# Designing an antibody against a Proteus HNH endonuclease motif protein

The target was an HNH endonuclease signature motif containing protein from Proteus, or possibly one domain of it.

Target sequence: MGIKISPMKKLKVFNKTKGECSYCGAILNKGNFVIDHVHPRARGGDNNIDNLLPSCYSCNLSKGAKSLRQFRRMCAFKETFHTSLFNQPQVDYLFENDLAVNMGVDMNFIFHFENMGVTHETI

Starting antibody Fv, numbered sequentially along each chain: VH: EVQLVQSGPEVKKPGASIKVSCRASGYTFTRPISTWVRQAPGQGLEWMGWINFDSGVTNSAQKFQGRVTMTTDTSTSTAYMEVRSLRSDDTAVYYCARGGPEQFGYRSLQYWGQGTLVTVSS VL: DIVMTQSPLSLPVTLGQPASISCRSSRGLVNMHGITLLNWFQQRPGQSPRRLIHNASNRDSGVPDRFSGSGSRTDFTLKISRVEAEDVGVYYCMQSFGSPQTFGQGTKVEIK

Structure prediction before any mutation:
């Protein structure tokens, strides 16, 4: 099986968010954008179109191998505190125990692609 | 200085189409989004959609999908918006607008054309 | 769709007095970079809209300093510290955060 994403599929990914970064909404270049695996390849994510979102380089780098849930939690924390004071396991603990809201974290944080009504399929 | 100059007013019959032009001057192409907004007489502002000059991608409000086509001519820095199958409730002033230089300002509509009155009557 | 709700819809004001216009969004307008994608426009009678404020609080070049914007996440305010005759018109908030982009209903400011 080929593991590369075809030019046609890459264009389909670009168009999912109308050529804007799925996370921050920055305008993307059609020939130079990053394809983000929502479920990361390091965690078994595939190249199905439903698992692919277009991203700017900065957002892709920030997400890394995080799940979408982990990335959302970190972004909500960073939005509240400007800089992250906690690693991912600590942030996950605070969310899982309903403590994040008491720290003033926006529990309704959503990404740009969600504002556009773009969905992704989870396993 | 940025200027957006639109085509002149038009009177159309129901079922016809209208193509409004918007020529930009003094505008840098780092902000490639051209946005269209309309205003029916005595009513508020209604977002219609935008086109990206660089990618050719369009985004339009659901009520206009299938009836509205946005295009560009980069050689003349001109955006076009066409509304087909005109109805009397399409009577409005149609504006083009472009974003400002601020971060994430490409859809924030700093610059506006003078507006184009389109009247649809029998 | 993000709903933008303005209050009041009609605002009669005495010359020289302050005016305050509220705009509420159905969700937060702050992106992941901390930018609030909320804009204020003035439309004088017979004219095109003019942007006054971008990013909720940043006054555009050439806009008099009697105009100010404030607010956070979902609740926004445009203030005119001392209304002048030239301030008559309709004021709109607009979000550029989501898709579609949406305007408030407008607030008509007039001299009583």
């Amino acid at each position: 099986m080929g593991i590369k994403i075809s030019p046609m599929k890459k264009l389909k990914v670009f168009n999912k968010t109308k050529g804007e970064c799925s996370y921050c909404g920055a305008i993307l270049n059609k020939g130079n954008f990053v394809i983000d695996h929502v479920h990361p390849r390091a965690r078994g994510g595939d190249n199905n179109i439903d698992n692919l979102l277009p991203s700017c380089y900065s957002c892709n780098l920030s997400k890394g191998a995080k799940s979408l849930r982990q990335f959302r939690r970190m972004c909500a924390f960073k939005e509240t505190f400007h800089t992250s004071l906690f690693n991912q396991p600590q942030v996950d603990y605070l969310f899982e125990n309903d403590l994040a809201v008491n720290m003033g974290v926006d529990m309704n944080f959503i990404f740009h692609f969600e504002n556009m009504g773009v969905t992704h399929e989870t396993i | 200085e940025v200027q957006l100059v639109q085509s002149g007013p038009e009177v159309k019959k129901p079922g016809a189409s209208i193509k409004v032009s918007c020529r930009a001057s003094g505008y840098t192409f780092t902000r490639p989004i051209s946005t269209w907004v309309r205003q029916a007489p005595g009513q508020g502002l209604e977002w219609m959609g935008w086109i990206n000059f660089d990618s050719g991608v369009t985004n339009s409000a659901q009520k206009f999908q299938g009836r509205v086509t946005m295009t560009t001519d980069t050689s003349t820095s001109t955006a076009y918006m066409e509304v087909r199958s005109l109805r009397s409730d399409d009577t409005a002033v149609y504006y083009c607008a472009r974003g400002g230089p601020e971060q994430f300002g490409y859809r924030s509509l700093q610059y506006w054309g003078q507006g184009t009155l389109v009247t649809v009557s029998s | 769709d993000i709903v933008m709700t303005q209050s009041p819809l009609s605002l009669p004001v005495t010359l020289g007095q302050p005016a305050s216009i509220s705009c509420r969004s159905s969700r937060g307008l702050v992106n992941m970079h901390g930018i609030t994608l909320l804009n204020w426009f003035q439309q004088r009678p017979g004219q095109s809209p003019r942007r006054l404020i971008h990013n909720a609080s940043n006054r555009d070049s050439g806009v008099p300093d009697r105009f100010s914007g404030s607010g956070s996440r979902t609740d926004f305010t445009l203030k005119i510290s001392r209304v002048e005759a030239e301030d008559v018109g309709v004021y709109y908030c607009m979000q550029s955060f989501g898709s579609p982009q949406t305007f408030g209903q407008g607030t008509k400011v007039e001299i009583k």

All structures and outcomes described here were computed from a model, and none was verified by measurement.

## Design 1: Heavy-chain 106

With histidine in place of heavy-chain Tyr106, in CDR-H3, predicted affinity was higher than for the starting antibody. The tyrosine had hydrogen-bonded to the backbone of target Gly25 and Ala26. Histidine kept the contact with target Ile27 but bonded to target Glu20 instead. Pairing its imidazole ring with that carboxylate probably outweighed the lost bonds, including one between heavy-chain Ser55 and target Lys30. This design became the running best.

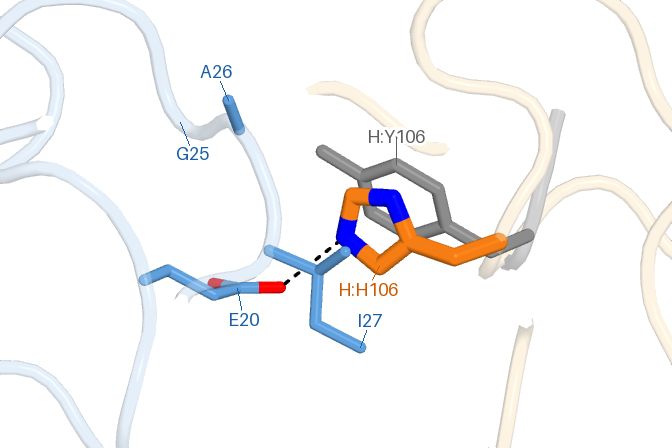
Histidine (orange) in place of heavy-chain Tyr106 (gray), with target Glu20, Gly25, Ala26 and Ile27 (blue). Each close-up shows one of several predicted models, with close polar atoms joined by dashes; some don't hold up in repeat predictions, and the text doesn't count them.

## Design 2: Heavy-chain 52 and light-chain 27

Phenylalanine in place of heavy-chain Asn52 (CDR-H2), with asparagine in place of light-chain Arg27 (CDR-L1), ranked far lower than the running best. Asn52 had only grazed target Ile27, while Arg27 had rested against target Ile110. The new complex could not be modelled reliably, so neither the added bulk nor the shortened side chain could be singled out. Both changes were dropped.

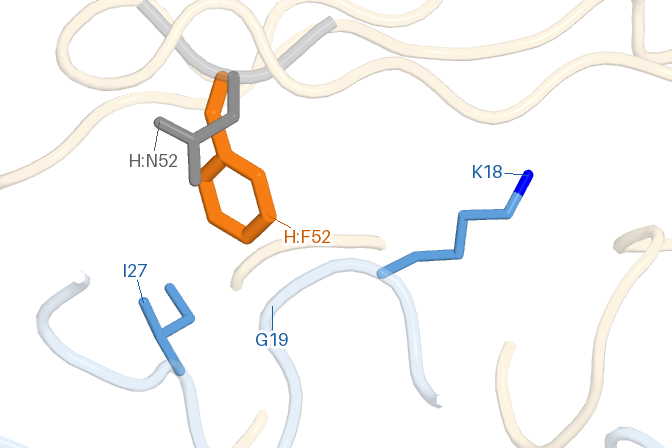
Phenylalanine in place of heavy-chain Asn52, near target Lys18, Gly19 and Ile27.

## Design 3: Light-chain 98

Tryptophan in place of light-chain Gly98, in CDR-L3, was computed to be unfavorable. Glycine had made little contact, whereas the indole lay against target Ile110, His112 and Asn115. However, the antibody shifted on the target, and despite some new contacts elsewhere, the heavy chain lost interactions with target Lys18, Gly25 and Ile27. The large ring apparently fitted only at the expense of the wider interface, and glycine was retained.

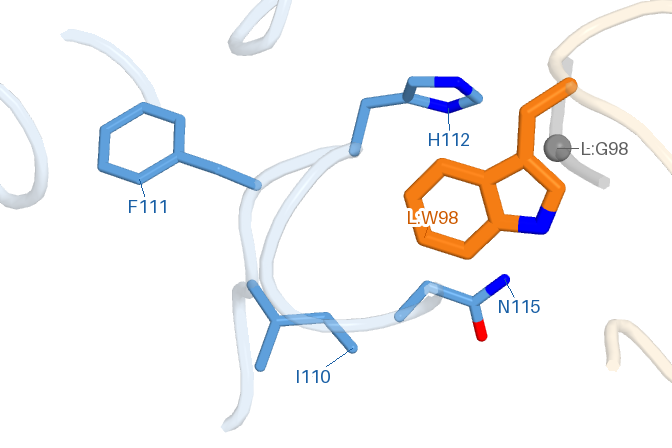
Tryptophan in place of light-chain Gly98, in superimposed models, with target Ile110, Phe111, His112 and Asn115.

## Design 4: Heavy-chain 59 and light-chain 98

Alanine in place of heavy-chain Asn59 (CDR-H2) and glutamine in place of light-chain Gly98 were together predicted to destabilize the complex greatly. Alanine gave up most of the asparagine's contact with target Lys18. Gln98 and light-chain Arg27 gained hydrogen bonds to target Asn115, but light-chain Phe97 no longer lay against that residue, and Arg27 left target Ile110. The new bonds seemed not to repay the lost packing, although either change could have been responsible. Neither was kept.

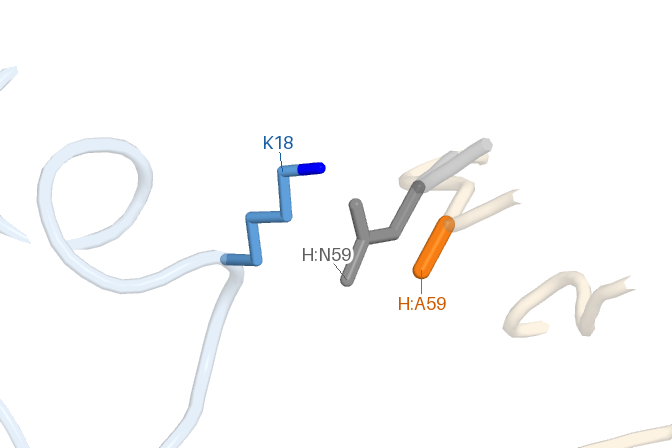
Alanine in place of heavy-chain Asn59, beside target Lys18.

## Design 5: Light-chain 99

Tyrosine in place of light-chain Ser99, in CDR-L3, ranked higher than the running best. In that model, serine had only brushed target Asn115. Tyrosine lay against target Glu20, His112 and Met116 and hydrogen-bonded to Glu20, so it probably helped by covering the surface with a ring while offering a hydroxyl to the acid. Heavy-chain Asn59 also took over from heavy-chain Thr58 in bonding to target Lys18. Tyr99 joined His106 in the running best.

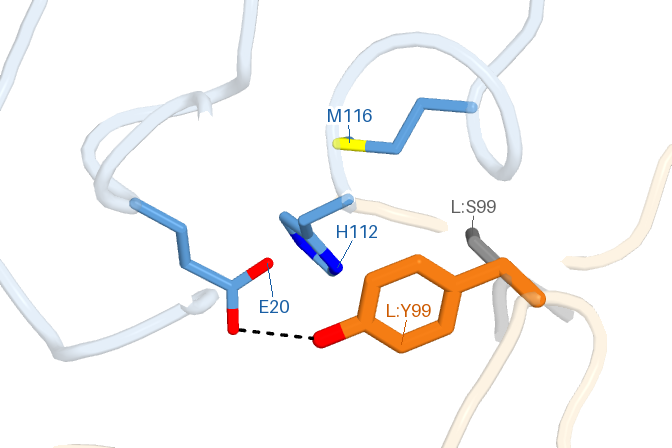
Tyrosine in place of light-chain Ser99, with target Glu20, His112 and Met116.

## Design 6: Light-chain 31 and 99

Predicted affinity was much lower with tyrosine in place of light-chain Asn31 (CDR-L1) and tryptophan in place of light-chain Tyr99. Asn31 had sat at the edge of contact with target Cys24 and Glu79, and Tyr99 had bonded to target Glu20. Both replacements were larger, and tryptophan lacked the hydroxyl, but no dependable binding arrangement emerged to show what mattered. The pair was discarded.

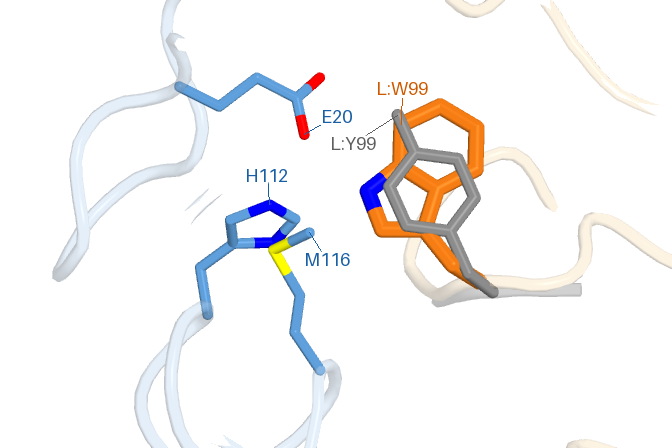
Tryptophan in place of light-chain Tyr99, overlaid on the earlier complex, with target Glu20, His112 and Met116.

## Design 7: Light-chain 99

Leucine in place of light-chain Tyr99 was computed to be strongly unfavorable. Shorter and nonpolar, it could not hydrogen-bond to target Glu20, lost target His112 and scarcely reached target Met116. The bond between heavy-chain Asn59 and target Lys18 also disappeared. Hydrophobicity alone appeared insufficient at this position, and tyrosine stayed.

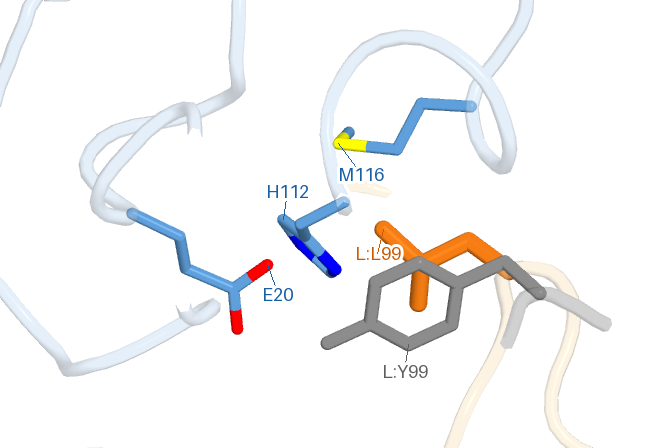
Leucine in place of light-chain Tyr99, with target Glu20, His112 and Met116.

## Design 8: Light-chain 101

Asparagine in place of light-chain Gln101, in CDR-L3, left predicted affinity essentially unchanged. Neither amide made a consistent contact with the target, which likely explained why shortening the side chain mattered so little. The running best kept glutamine.

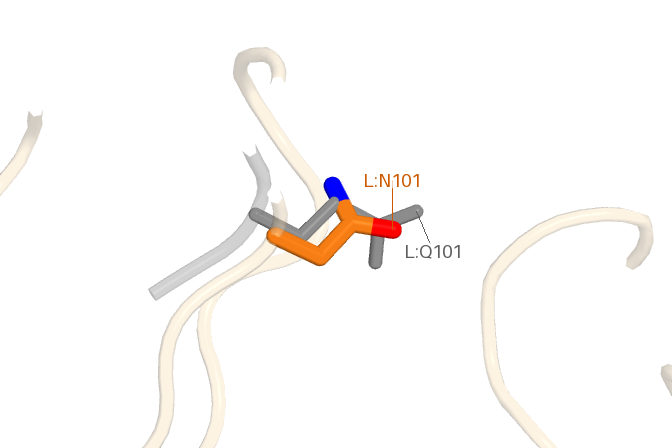
Asparagine in place of light-chain Gln101, with no target residue close enough to be shown.

## Design 9: Light-chain 33 and 99

A design with glutamate in place of light-chain His33 (CDR-L1) and isoleucine in place of light-chain Tyr99 ranked far lower. His33 had rested against target Cys24, where a negative charge may have been unwelcome. Isoleucine, like leucine, had no hydroxyl for target Glu20. These explanations remained tentative because the antibody could not be placed with confidence, and neither change was adopted.

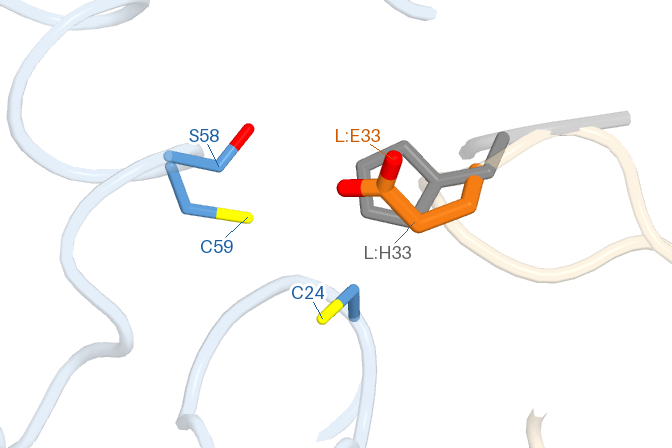
Glutamate in place of light-chain His33, overlaid on the earlier complex, with target Cys24, Ser58 and Cys59.

## Design 10: Heavy-chain 104 and light-chain 37

Tyrosine in place of heavy-chain Phe104 (CDR-H3), with phenylalanine in place of light-chain Leu37 (CDR-L1), was predicted to stabilize the complex. Tyr104 covered target Cys24, Gly25 and Ala26 just as phenylalanine had. Phe37 just reached target Cys24, whereas leucine had made no consistent contact.

In addition, light-chain Asn31 gained a hydrogen bond to the backbone of target Cys24, and light-chain Phe97 settled against target Ile110. This suggested better seating of the light-chain loops, though this design alone could not apportion the credit. Both changes entered the running best.

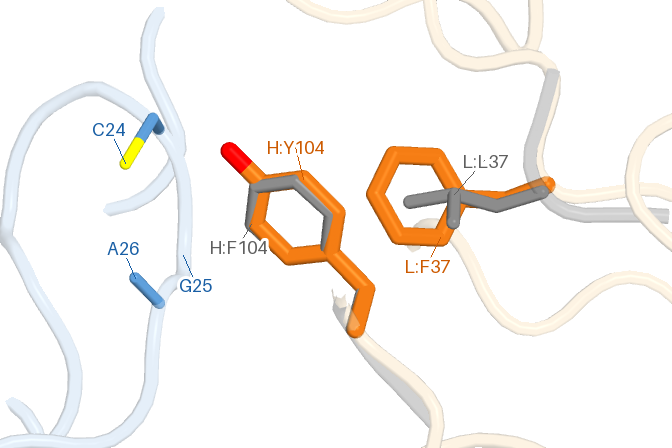
Tyrosine in place of heavy-chain Phe104 and phenylalanine in place of light-chain Leu37, with target Cys24, Gly25 and Ala26.

## Design 11: Heavy-chain 104 and light-chain 99

Phenylalanine in place of heavy-chain Tyr104, combined with valine in place of light-chain Tyr99, gave lower predicted affinity. The ring at 104 kept its contacts. Valine, however, lost target Glu20 and His112 and only skimmed target Met116, making it the likelier cause. The running best stood.

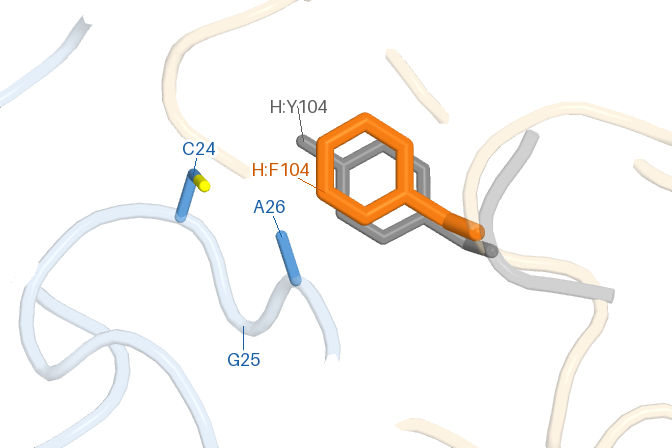
Phenylalanine in place of heavy-chain Tyr104, beside target Cys24, Gly25 and Ala26.

## Design 12: Heavy-chain 104

On its own, phenylalanine in place of heavy-chain Tyr104 ranked about level with the running best. Either ring covered target Cys24, Gly25 and Ala26, so the hydroxyl seemed dispensable. This comparison pointed to light-chain Phe37 as the main source of the gain in design 10, and to light-chain Val99 as the source of the loss in design 11. Tyr104 was retained.

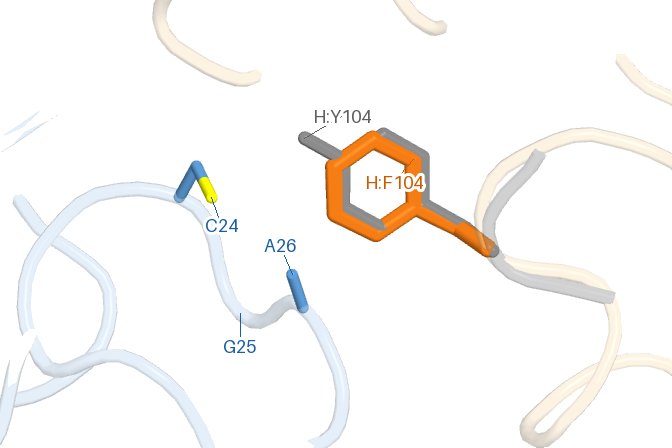
Phenylalanine in place of heavy-chain Tyr104 as a single change, with target Cys24, Gly25 and Ala26.

## Design 13: Heavy-chain 59

Glutamine in place of heavy-chain Asn59 was computed to be roughly neutral. The longer amide lost the hydrogen bond to target Lys18 and made only glancing contact with that residue and target Met116. The backbone bond between heavy-chain Thr58 and Lys18 returned, perhaps compensating. Asparagine remained in the running best.

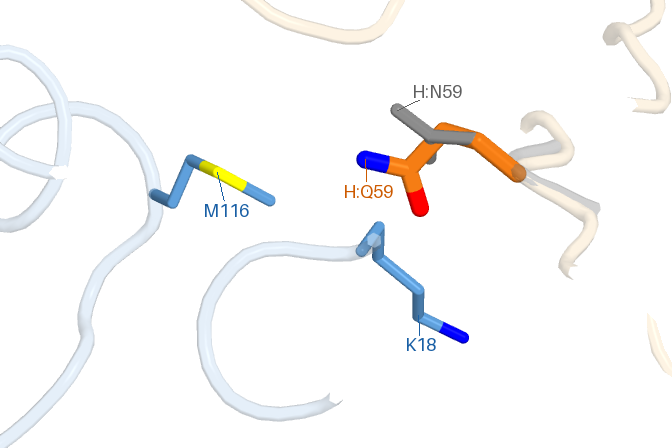
Glutamine in place of heavy-chain Asn59, with target Lys18 and Met116.

## Design 14: Light-chain 33 and 97

Putting isoleucine in place of both light-chain His33 and light-chain Phe97 (CDR-L3) was predicted to destabilize the complex severely. Ile33 lost the histidine's contact with target Cys24. Ile97 lost the packing against target Ile110 and the backbone hydrogen bond with target Asn115, and only grazed target His112 and Asn115. Branched side chains seemed poor substitutes for these flat rings, but their separate costs were unknown. Both changes were rejected.

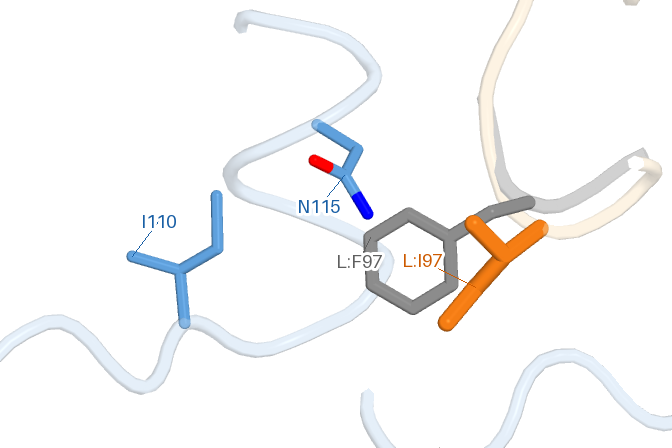
Isoleucine in place of light-chain Phe97, with target Ile110 and Asn115.

## Design 15: Light-chain 99

With methionine in place of light-chain Tyr99, predicted affinity was lower. The flexible side chain kept contact with target Met116 and reached target Lys18, while heavy-chain Asn59 lost its hold on that lysine. Like leucine and valine, methionine offered no hydrogen bond to target Glu20 and missed target His112, which probably accounted for the decline. Tyrosine was kept.

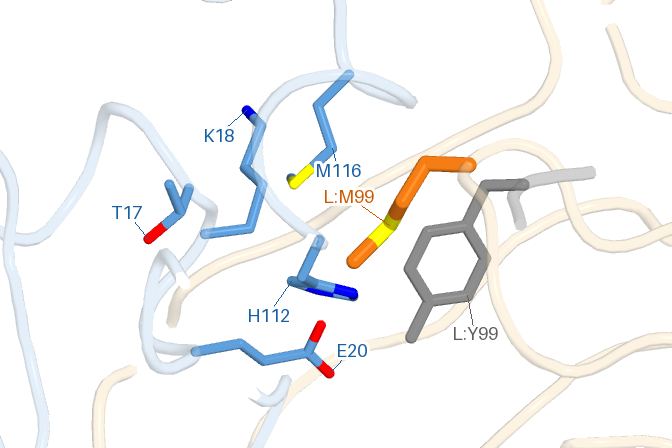
Methionine in place of light-chain Tyr99, with target Lys18, Glu20, His112 and Met116.

## The final design

Design 10 was the best overall, ranking far higher than the starting antibody, with a confidently modelled interface. It carried heavy-chain Tyr104 and His106 and light-chain Phe37 and Tyr99.

Final sequences: VH: EVQLVQSGPEVKKPGASIKVSCRASGYTFTRPISTWVRQAPGQGLEWMGWINFDSGVTNSAQKFQGRVTMTTDTSTSTAYMEVRSLRSDDTAVYYCARGGPEQYGHRSLQYWGQGTLVTVSS VL: DIVMTQSPLSLPVTLGQPASISCRSSRGLVNMHGITFLNWFQQRPGQSPRRLIHNASNRDSGVPDRFSGSGSRTDFTLKISRVEAEDVGVYYCMQSFGYPQTFGQGTKVEIK

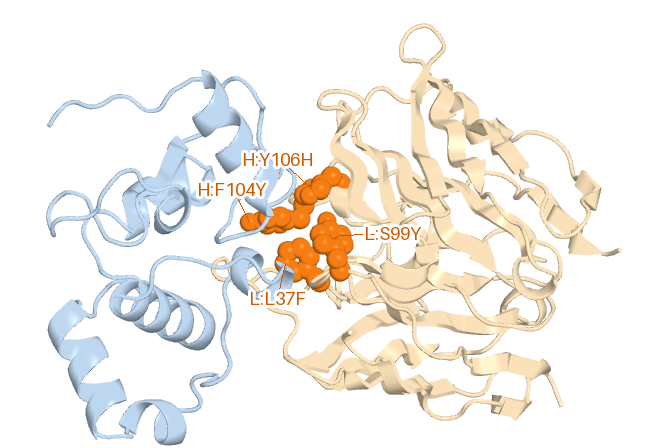
The final complex, with the target in pale blue, the antibody in pale orange and the changed side chains as orange spheres.

## What the target wanted from a binder

The predictions favored polar rings able to hydrogen-bond to target Glu20: histidine at heavy-chain 106 and tyrosine at light-chain 99, the latter also covering target His112 and Met116. Around target Cys24, Gly25 and Ala26, they accepted either phenylalanine or tyrosine at heavy-chain 104 and, by inference, preferred phenylalanine to leucine at light-chain 37. Either asparagine or glutamine served at heavy-chain 59, beside target Lys18.

Light-chain Arg27, Asn31, His33 and Phe97 seemed worth preserving, though they were only ever changed in pairs. Other modelled contacts went untested: light-chain Met32 nestled among target Tyr23, Phe71, Phe109 and nearby cysteines, light-chain Arg73 formed a salt bridge with target Glu79, and heavy-chain Pro32 and Ile33 lay against target Ile27.

The predictions disfavored aliphatic side chains or methionine in place of light-chain Tyr99, and tryptophan in place of light-chain Gly98, where new local contacts came with a shifted interface and lost contacts elsewhere.